# Fitting a nanobody to a DUF1491 protein

The surface covered by the nanobody comprised one face of a helix, the neighbouring β-strands and adjoining loops of a DUF1491 domain-containing protein from a Rhodospirillaceae bacterium. All structures and outcomes here reflect a prediction model's judgement of the interface, and none was measured in a laboratory.

Target sequence: MAIDRLKTSIWIQAQTRICGLAHIPIFVVKKGDPDAGVVLLKVSSMDGLCRLYSQIRDPSGALAWSQSASGGNRLNDADADAYIEKQKKYDPDIWVVEVEDPNGLYQLDGKEM

Starting nanobody: QVQLQESGGGLVQAGGSLRLSCAASGRTYRVQTMGWFRQAPGKEREFVTAIDNIFGRINYADSVKGRFTISRDNAKNTAYLQMNSLKPEDTAVYYCAGSHIGVSPTESNYAYWGQGTQVTVSS

Structure prediction before any mutation:
Amino acid sequence: MAIDRLKTSIWIQAQTRICGLAHIPIFVVKKGDPDAGVVLLKVSSMDGLCRLYSQIRDPSGALAWSQSASGGNRLNDADADAYIEKQKKYDPDIWVVEVEDPNGLYQLDGKEM
Amino acid sequence: QVQLQESGGGLVQAGGSLRLSCAASGRTYRVQTMGWFRQAPGKEREFVTAIDNIFGRINYADSVKGRFTISRDNAKNTAYLQMNSLKPEDTAVYYCAGSHIGVSPTESNYAYWGQGTQVTVSS
Repeated sequence: MAIDRLKTSIWIQAQTRICGLAHIPIFVVKKGDPDAGVVLLKVSSMDGLCRLYSQIRDPSGALAWSQSASGGNRLNDADADAYIEKQKKYDPDIWVVEVEDPNGLYQLDGKEM
Repeated sequence: QVQLQESGGGLVQAGGSLRLSCAASGRTYRVQTMGWFRQAPGKEREFVTAIDNIFGRINYADSVKGRFTISRDNAKNTAYLQMNSLKPEDTAVYYCAGSHIGVSPTESNYAYWGQGTQVTVSS
């Protein structure tokens, strides 16, 4: 059952099951607010580069993702981690989730905008 | 990288109890799930139980539900397996295993393994 406005902790738990079935390593780097915490998602290619996705809502209210924090570009891990540390200080309610996806199998849940 | 160290194995009579411990050291942030597998002579290694350190989710194999209890101490990066009402068929080498978050019974999801501790349940 998919509910468009799942509590954040429930959405993450579902993601951990999906990743487990697909054998995609996933980590909760920082816990956030279980009800409404926003997710910052790092997807690592395991080649020293990654993509950062910030959770947003599209005009219809559906879950979506933005790479605008990085200008839509891949980052090296050091730059990604620095941004993440800055966001953790600014908003203590965020979740930070990391996925290790060298084979490009991870499917983002929602449109990328 | 990550080291897992089991302790607490031994010989016990049927109906008895035993408590296993598994301490994680090294890059422990990569071990968000700790669990136990076991292997009896001549059998494939099988899932026993796992617990995650983020949501507290627990998975038990049907064969141990109600008799075994997994718990963890987050500050010490240590998981514990309390085994009660032990049966001769519980005799096996018990392996601590660690993985990314998720309490999957699937062995291939676990990246880190201890060396195993023998549990022997006599009739």

Residues are numbered sequentially along each chain, without an antibody numbering scheme. Substitutions are always in the nanobody, and each design was built from and compared with the best so far, called the incumbent.

## 1. R30P and R57T

Combining R30P in CDR1 with R57T in CDR2 gave a far poorer predicted binder. Arg30 had rested against target Phe27 and formed a salt bridge with Glu100, while Arg57 had hydrogen-bonded to target Gln13 and Thr16. The model could not place the variant reliably. Proline removes the charge and constrains the backbone, but the two substitutions' effects could not be separated.

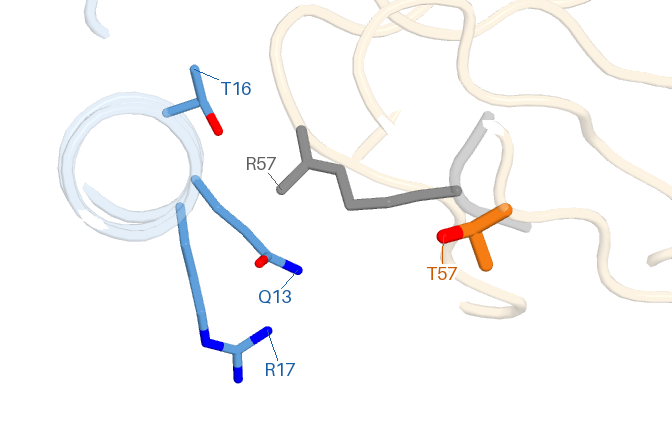
R57T beside target Gln13, Thr16 and Arg17, with the old side chain gray, the new one orange and target residues blue. The close-ups each come from a single predicted structure, whose polar contacts are dashed; the text follows the consensus of the predictions, so the two can differ.

## 2. Q32W and F55L

With Q32W in CDR1 and F55L in CDR2, the design ranked far worse, and its position on the target became uncertain. Gln32 had touched target Phe27 and Val28, hydrogen-bonding to the latter's backbone. Phe55 had nestled among target Ser9, Ile12, Gln13 and Trp95. Either tryptophan's bulk or the loss of the phenyl ring could have been responsible.

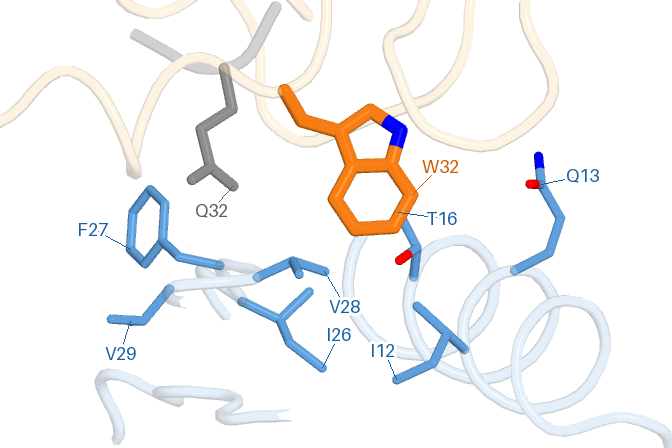
Q32W near target Ile12, Gln13, Thr16 and the stretch from Ile26 to Val29.

## 3. I101V

The CDR3 substitution I101V scored above the starting design and became the incumbent. Like isoleucine, valine lay against target Thr16 and Ile26 and made a backbone-to-backbone hydrogen bond with Ile26. The nanobody's Phe55 now also reached target Val28. Removing one carbon while keeping the β-branch may have let the loops settle closer.

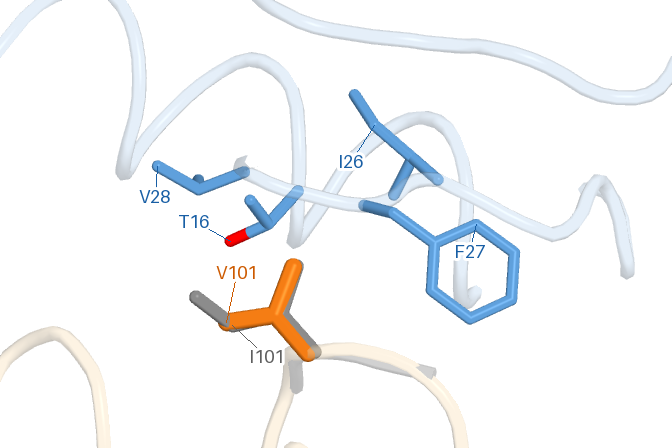
I101V with target Thr16, Ile26, Phe27 and Val28.

## 4. R30H and F55V

R30H together with F55V was much less likely to bind, by the model, which found no dependable arrangement for the pair of proteins. Histidine is shorter than arginine and mostly neutral, a weak replacement in the salt bridge to target Glu100. Valine offers much less surface than phenylalanine to the hollow by target Trp95. Either loss might have sufficed.

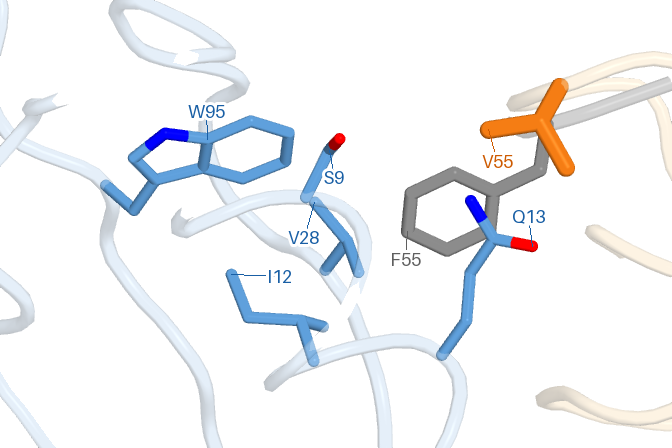
F55V, laid onto the earlier design's pose, among target Ser9, Ile12, Gln13, Val28 and Trp95.

## 5. Y29N

Y29N in CDR1 produced a better predicted binder and was carried forward. Tyr29 had only grazed target Phe27, and asparagine made no lasting contact. Its neighbour Arg30, however, gained a second salt bridge, to target Glu98. The benefit was probably indirect, with the smaller residue letting the loop present that arginine more favourably.

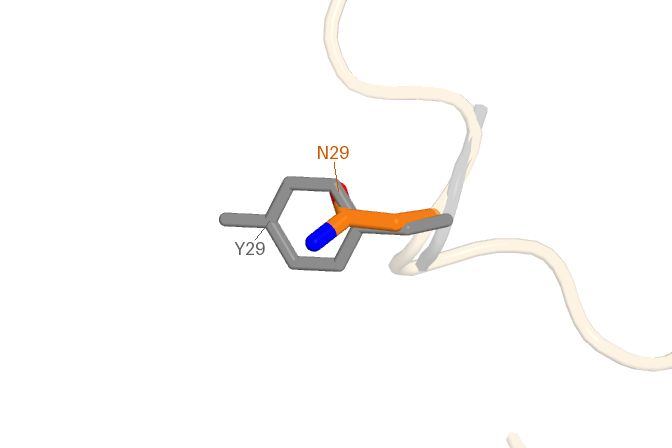
Y29N, with no target residue close enough to be drawn.

## 6. V101Y

V101Y scored far below the incumbent, and the model no longer settled on a binding mode. Val101 had fitted against target Thr16 and Ile26, where the two backbones met. A tyrosine ring was probably too large for so close an approach.

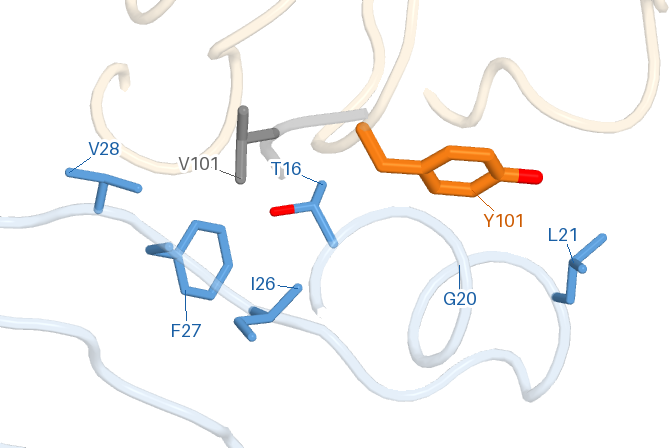
V101Y among target Thr16, Gly20, Leu21, Ile26, Phe27 and Val28.

## 7. N109S

The CDR3 substitution N109S ranked far worse. In the incumbent, Asn109 lay against target Gly20 and hydrogen-bonded to both its backbone and His23. Serine merely brushed Gly20, and the nanobody's Ser108 also lost its hydrogen bond to His23. The hydroxyl was apparently too short to do the amide's job.

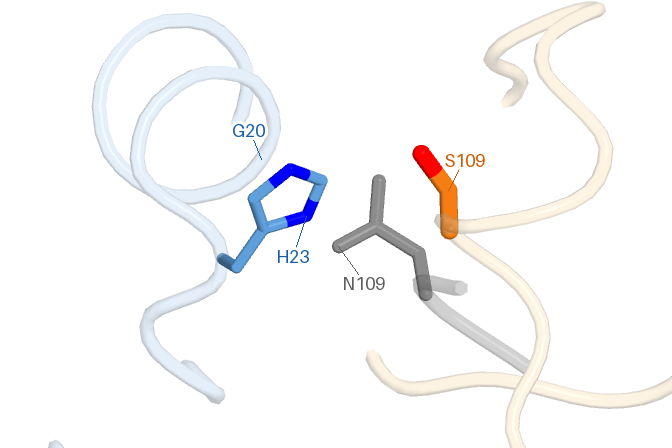
N109S beside target Gly20 and His23.

## 8. N109Q

N109Q made a much poorer predicted binder. Glutamine still met target Gly20 but formed neither of asparagine's hydrogen bonds. The bonds from Ser108 to target His23 and from Arg57 to the target's Gln13 backbone also disappeared. Taken with serine, this suggested that the site needed an amide at just the right distance.

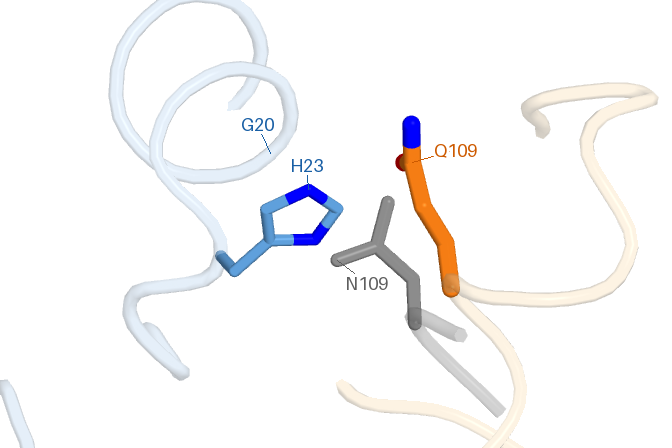
N109Q next to target Gly20 and His23.

## 9. S99G and S108N

Two CDR3 substitutions, S99G and S108N, together scored above the incumbent, and both were kept. Position 99 made no persistent target contact before or after. Asn108 leaned against target His23 where serine had hydrogen-bonded, and the nanobody's Thr106 joined it there. Glycine's flexibility or the added packing may have helped, but neither substitution was tested alone.

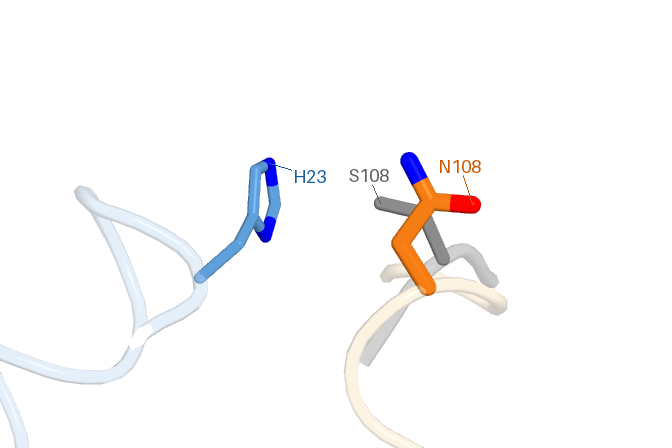
S108N alongside target His23.

## 10. F55M

F55M was far less likely to bind, by the model. Methionine kept the contacts with target Ser9, Ile12, Gln13 and Trp95 but lost Val28, and Arg57 lost its hydrogen bonds to the target helix. A flexible chain probably filled this hollow less well than a broad, rigid ring.

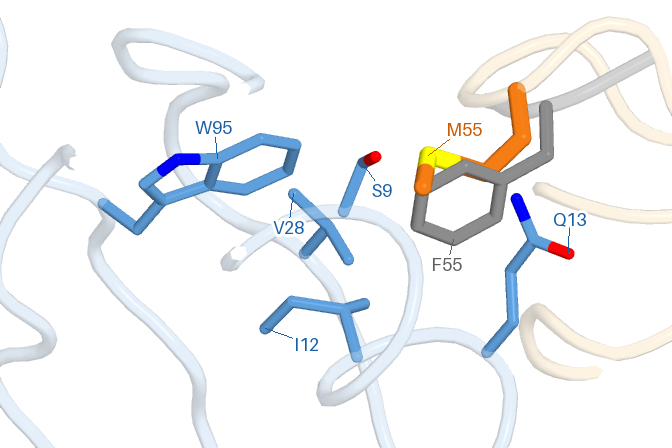
F55M surrounded by target Ser9, Ile12, Gln13, Val28 and Trp95.

## 11. N29D

N29D ranked about level with the incumbent and was not adopted. Neither residue engaged the target consistently, which may explain why adding a negative charge of similar shape made little difference.

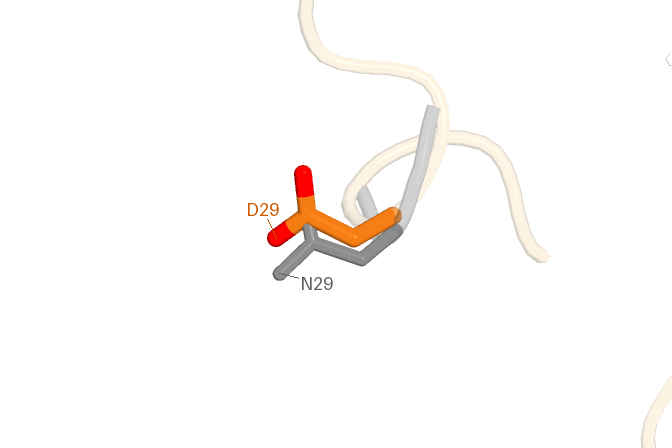
N29D, where no target residue lies near enough to be shown.

## 12. G102V and N108D

Pairing G102V with N108D in CDR3 left the ranking essentially unchanged, so the incumbent stayed. Glycine had scarcely reached target Thr16, whereas valine contacted both Thr16 and Gly20. Asp108 remained against target His23, and His100 gained a hydrogen bond to the target's Ile26 backbone. Meanwhile, Arg57 lost its bond to the Gln13 backbone, and Asn109 its bond to His23. Gains and losses may have cancelled.

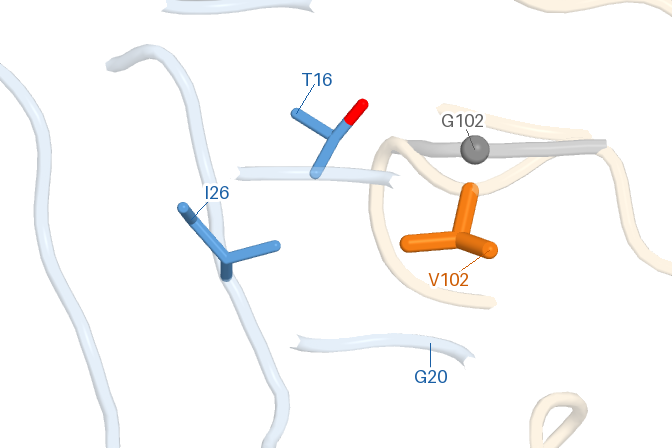
G102V near target Thr16, Gly20 and Ile26.

## 13. V101M

V101M scored below the incumbent. Methionine preserved the backbone hydrogen bond to target Ile26 and the contact with Thr16, but its packing shifted from Ile26 and Phe27 to Val28. Phe55 lost its own contact with Val28, and Arg57 traded its two hydrogen bonds for a different one to target Gln13. The longer chain seemed to intrude on space that Phe55 had used.

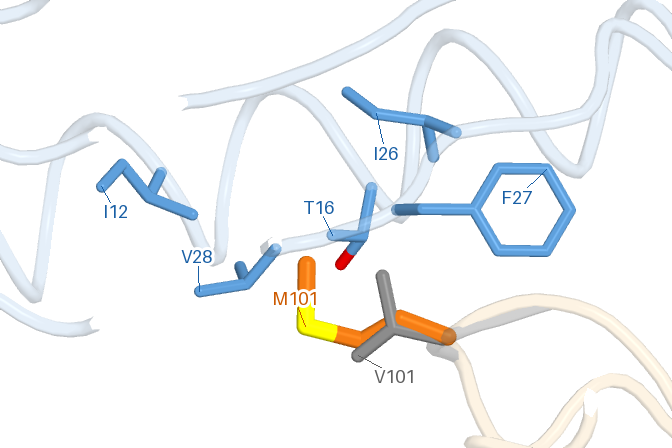
V101M amid target Ile12, Thr16, Ile26, Phe27 and Val28.

## 14. R57V

R57V was about as good a predicted binder as the incumbent, which was retained. Valine gave up the hydrogen bonds to target Gln13 and Thr16, only skimming Gln13, and Thr106 lost touch with target His23. Arg57 had, however, sat near the positively charged target Arg17. Relief of that repulsion may have offset the losses, or the bonds may have contributed little.

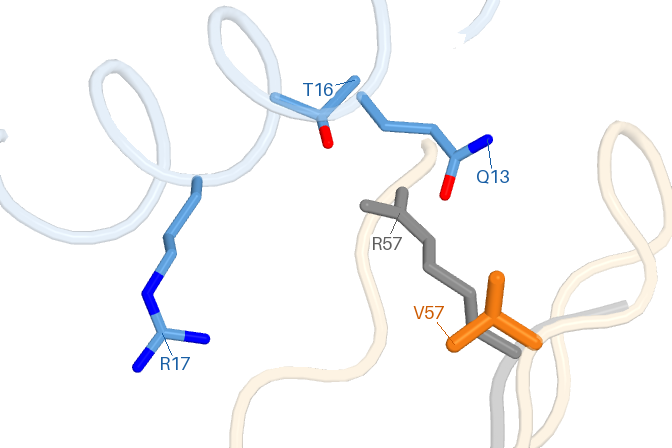
R57V facing target Gln13, Thr16 and Arg17.

## 15. F55L and V101R

The combination of F55L and V101R ranked far worse and yielded no trustworthy complex. Both original side chains had occupied largely nonpolar sites, Phe55 by target Ile12, Val28 and Trp95, and Val101 by Ile26 and Phe27. Leucine removed a ring and arginine added length and charge, so either could have spoiled the fit.

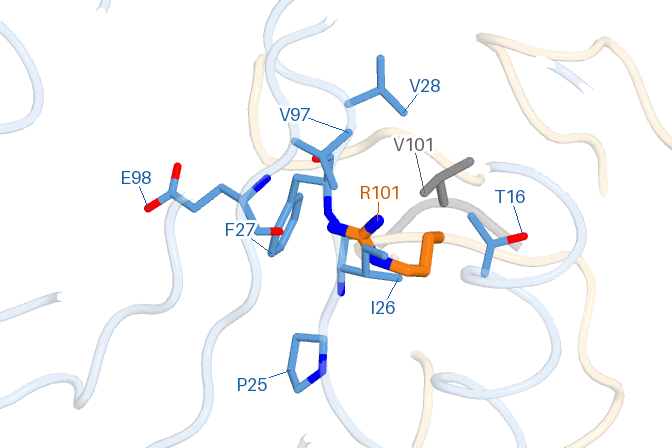
V101R, overlaid on the earlier design's pose, with target Thr16, Pro25 to Val28, Val97 and Glu98.

## 16. R30L and H100N

R30L with H100N in CDR3 scored far below the incumbent, and the model could not dock it with confidence. Leucine could not replace Arg30's salt bridges to target Glu98 and Glu100. Asparagine lacked the ring that His100 had laid along target Pro25, Ile26 and Phe27. The share of each was unresolved.

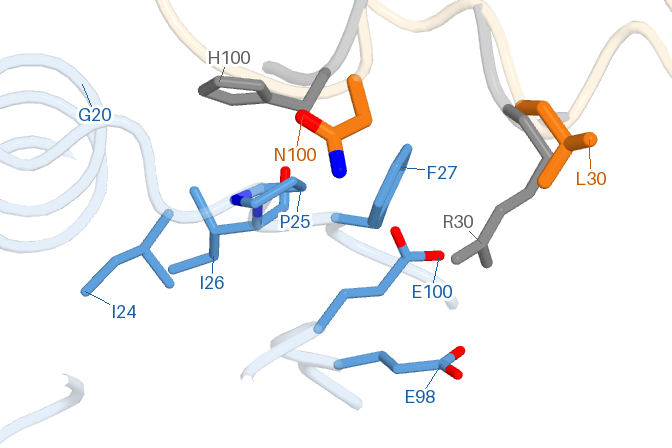
H100N and R30L, placed on the earlier design's pose, with target Gly20, Ile24 to Phe27, Glu98 and Glu100.

## What the predictions favor on this target

Design 9 was the best overall, carrying Y29N, S99G, I101V and S108N. It ranked far better than the starting nanobody and had a confidently predicted interface.

Final nanobody: QVQLQESGGGLVQAGGSLRLSCAASGRTNRVQTMGWFRQAPGKEREFVTAIDNIFGRINYADSVKGRFTISRDNAKNTAYLQMNSLKPEDTAVYYCAGGHVGVSPTENNYAYWGQGTQVTVSS

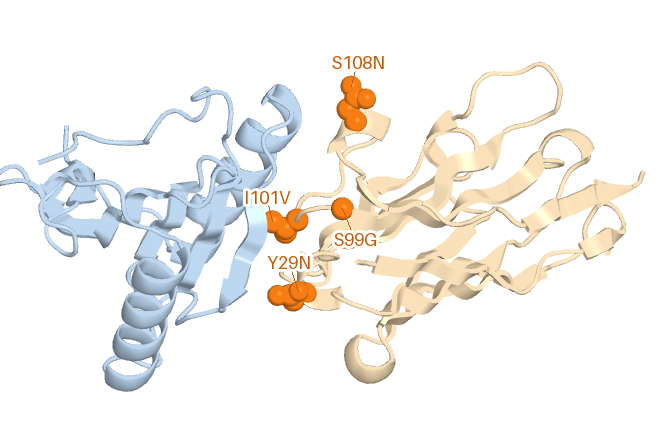
The whole final complex, with the target pale blue, the nanobody pale orange and side chains that differ from the start as orange spheres.

The predictions favored three anchors on the nanobody: phenylalanine at 55 in the hollow by target Ile12, Val28 and Trp95; compact valine at 101 where the backbone pairs with target Ile26; and asparagine at 109, hydrogen-bonded by target Gly20 and His23. They also supported keeping Arg30 opposite target Glu98 and Glu100, and Gln32 and His100 along the Phe27 strand, although these three were changed only in pairs with other residues.

A small polar residue suited position 29, Gly99 and Asn108 were favored as a pair, and position 57 tolerated valine. The changes to avoid, by the model, were longer or bulkier side chains at 101, loss of the ring at 55, and a shorter or longer polar side chain at 109.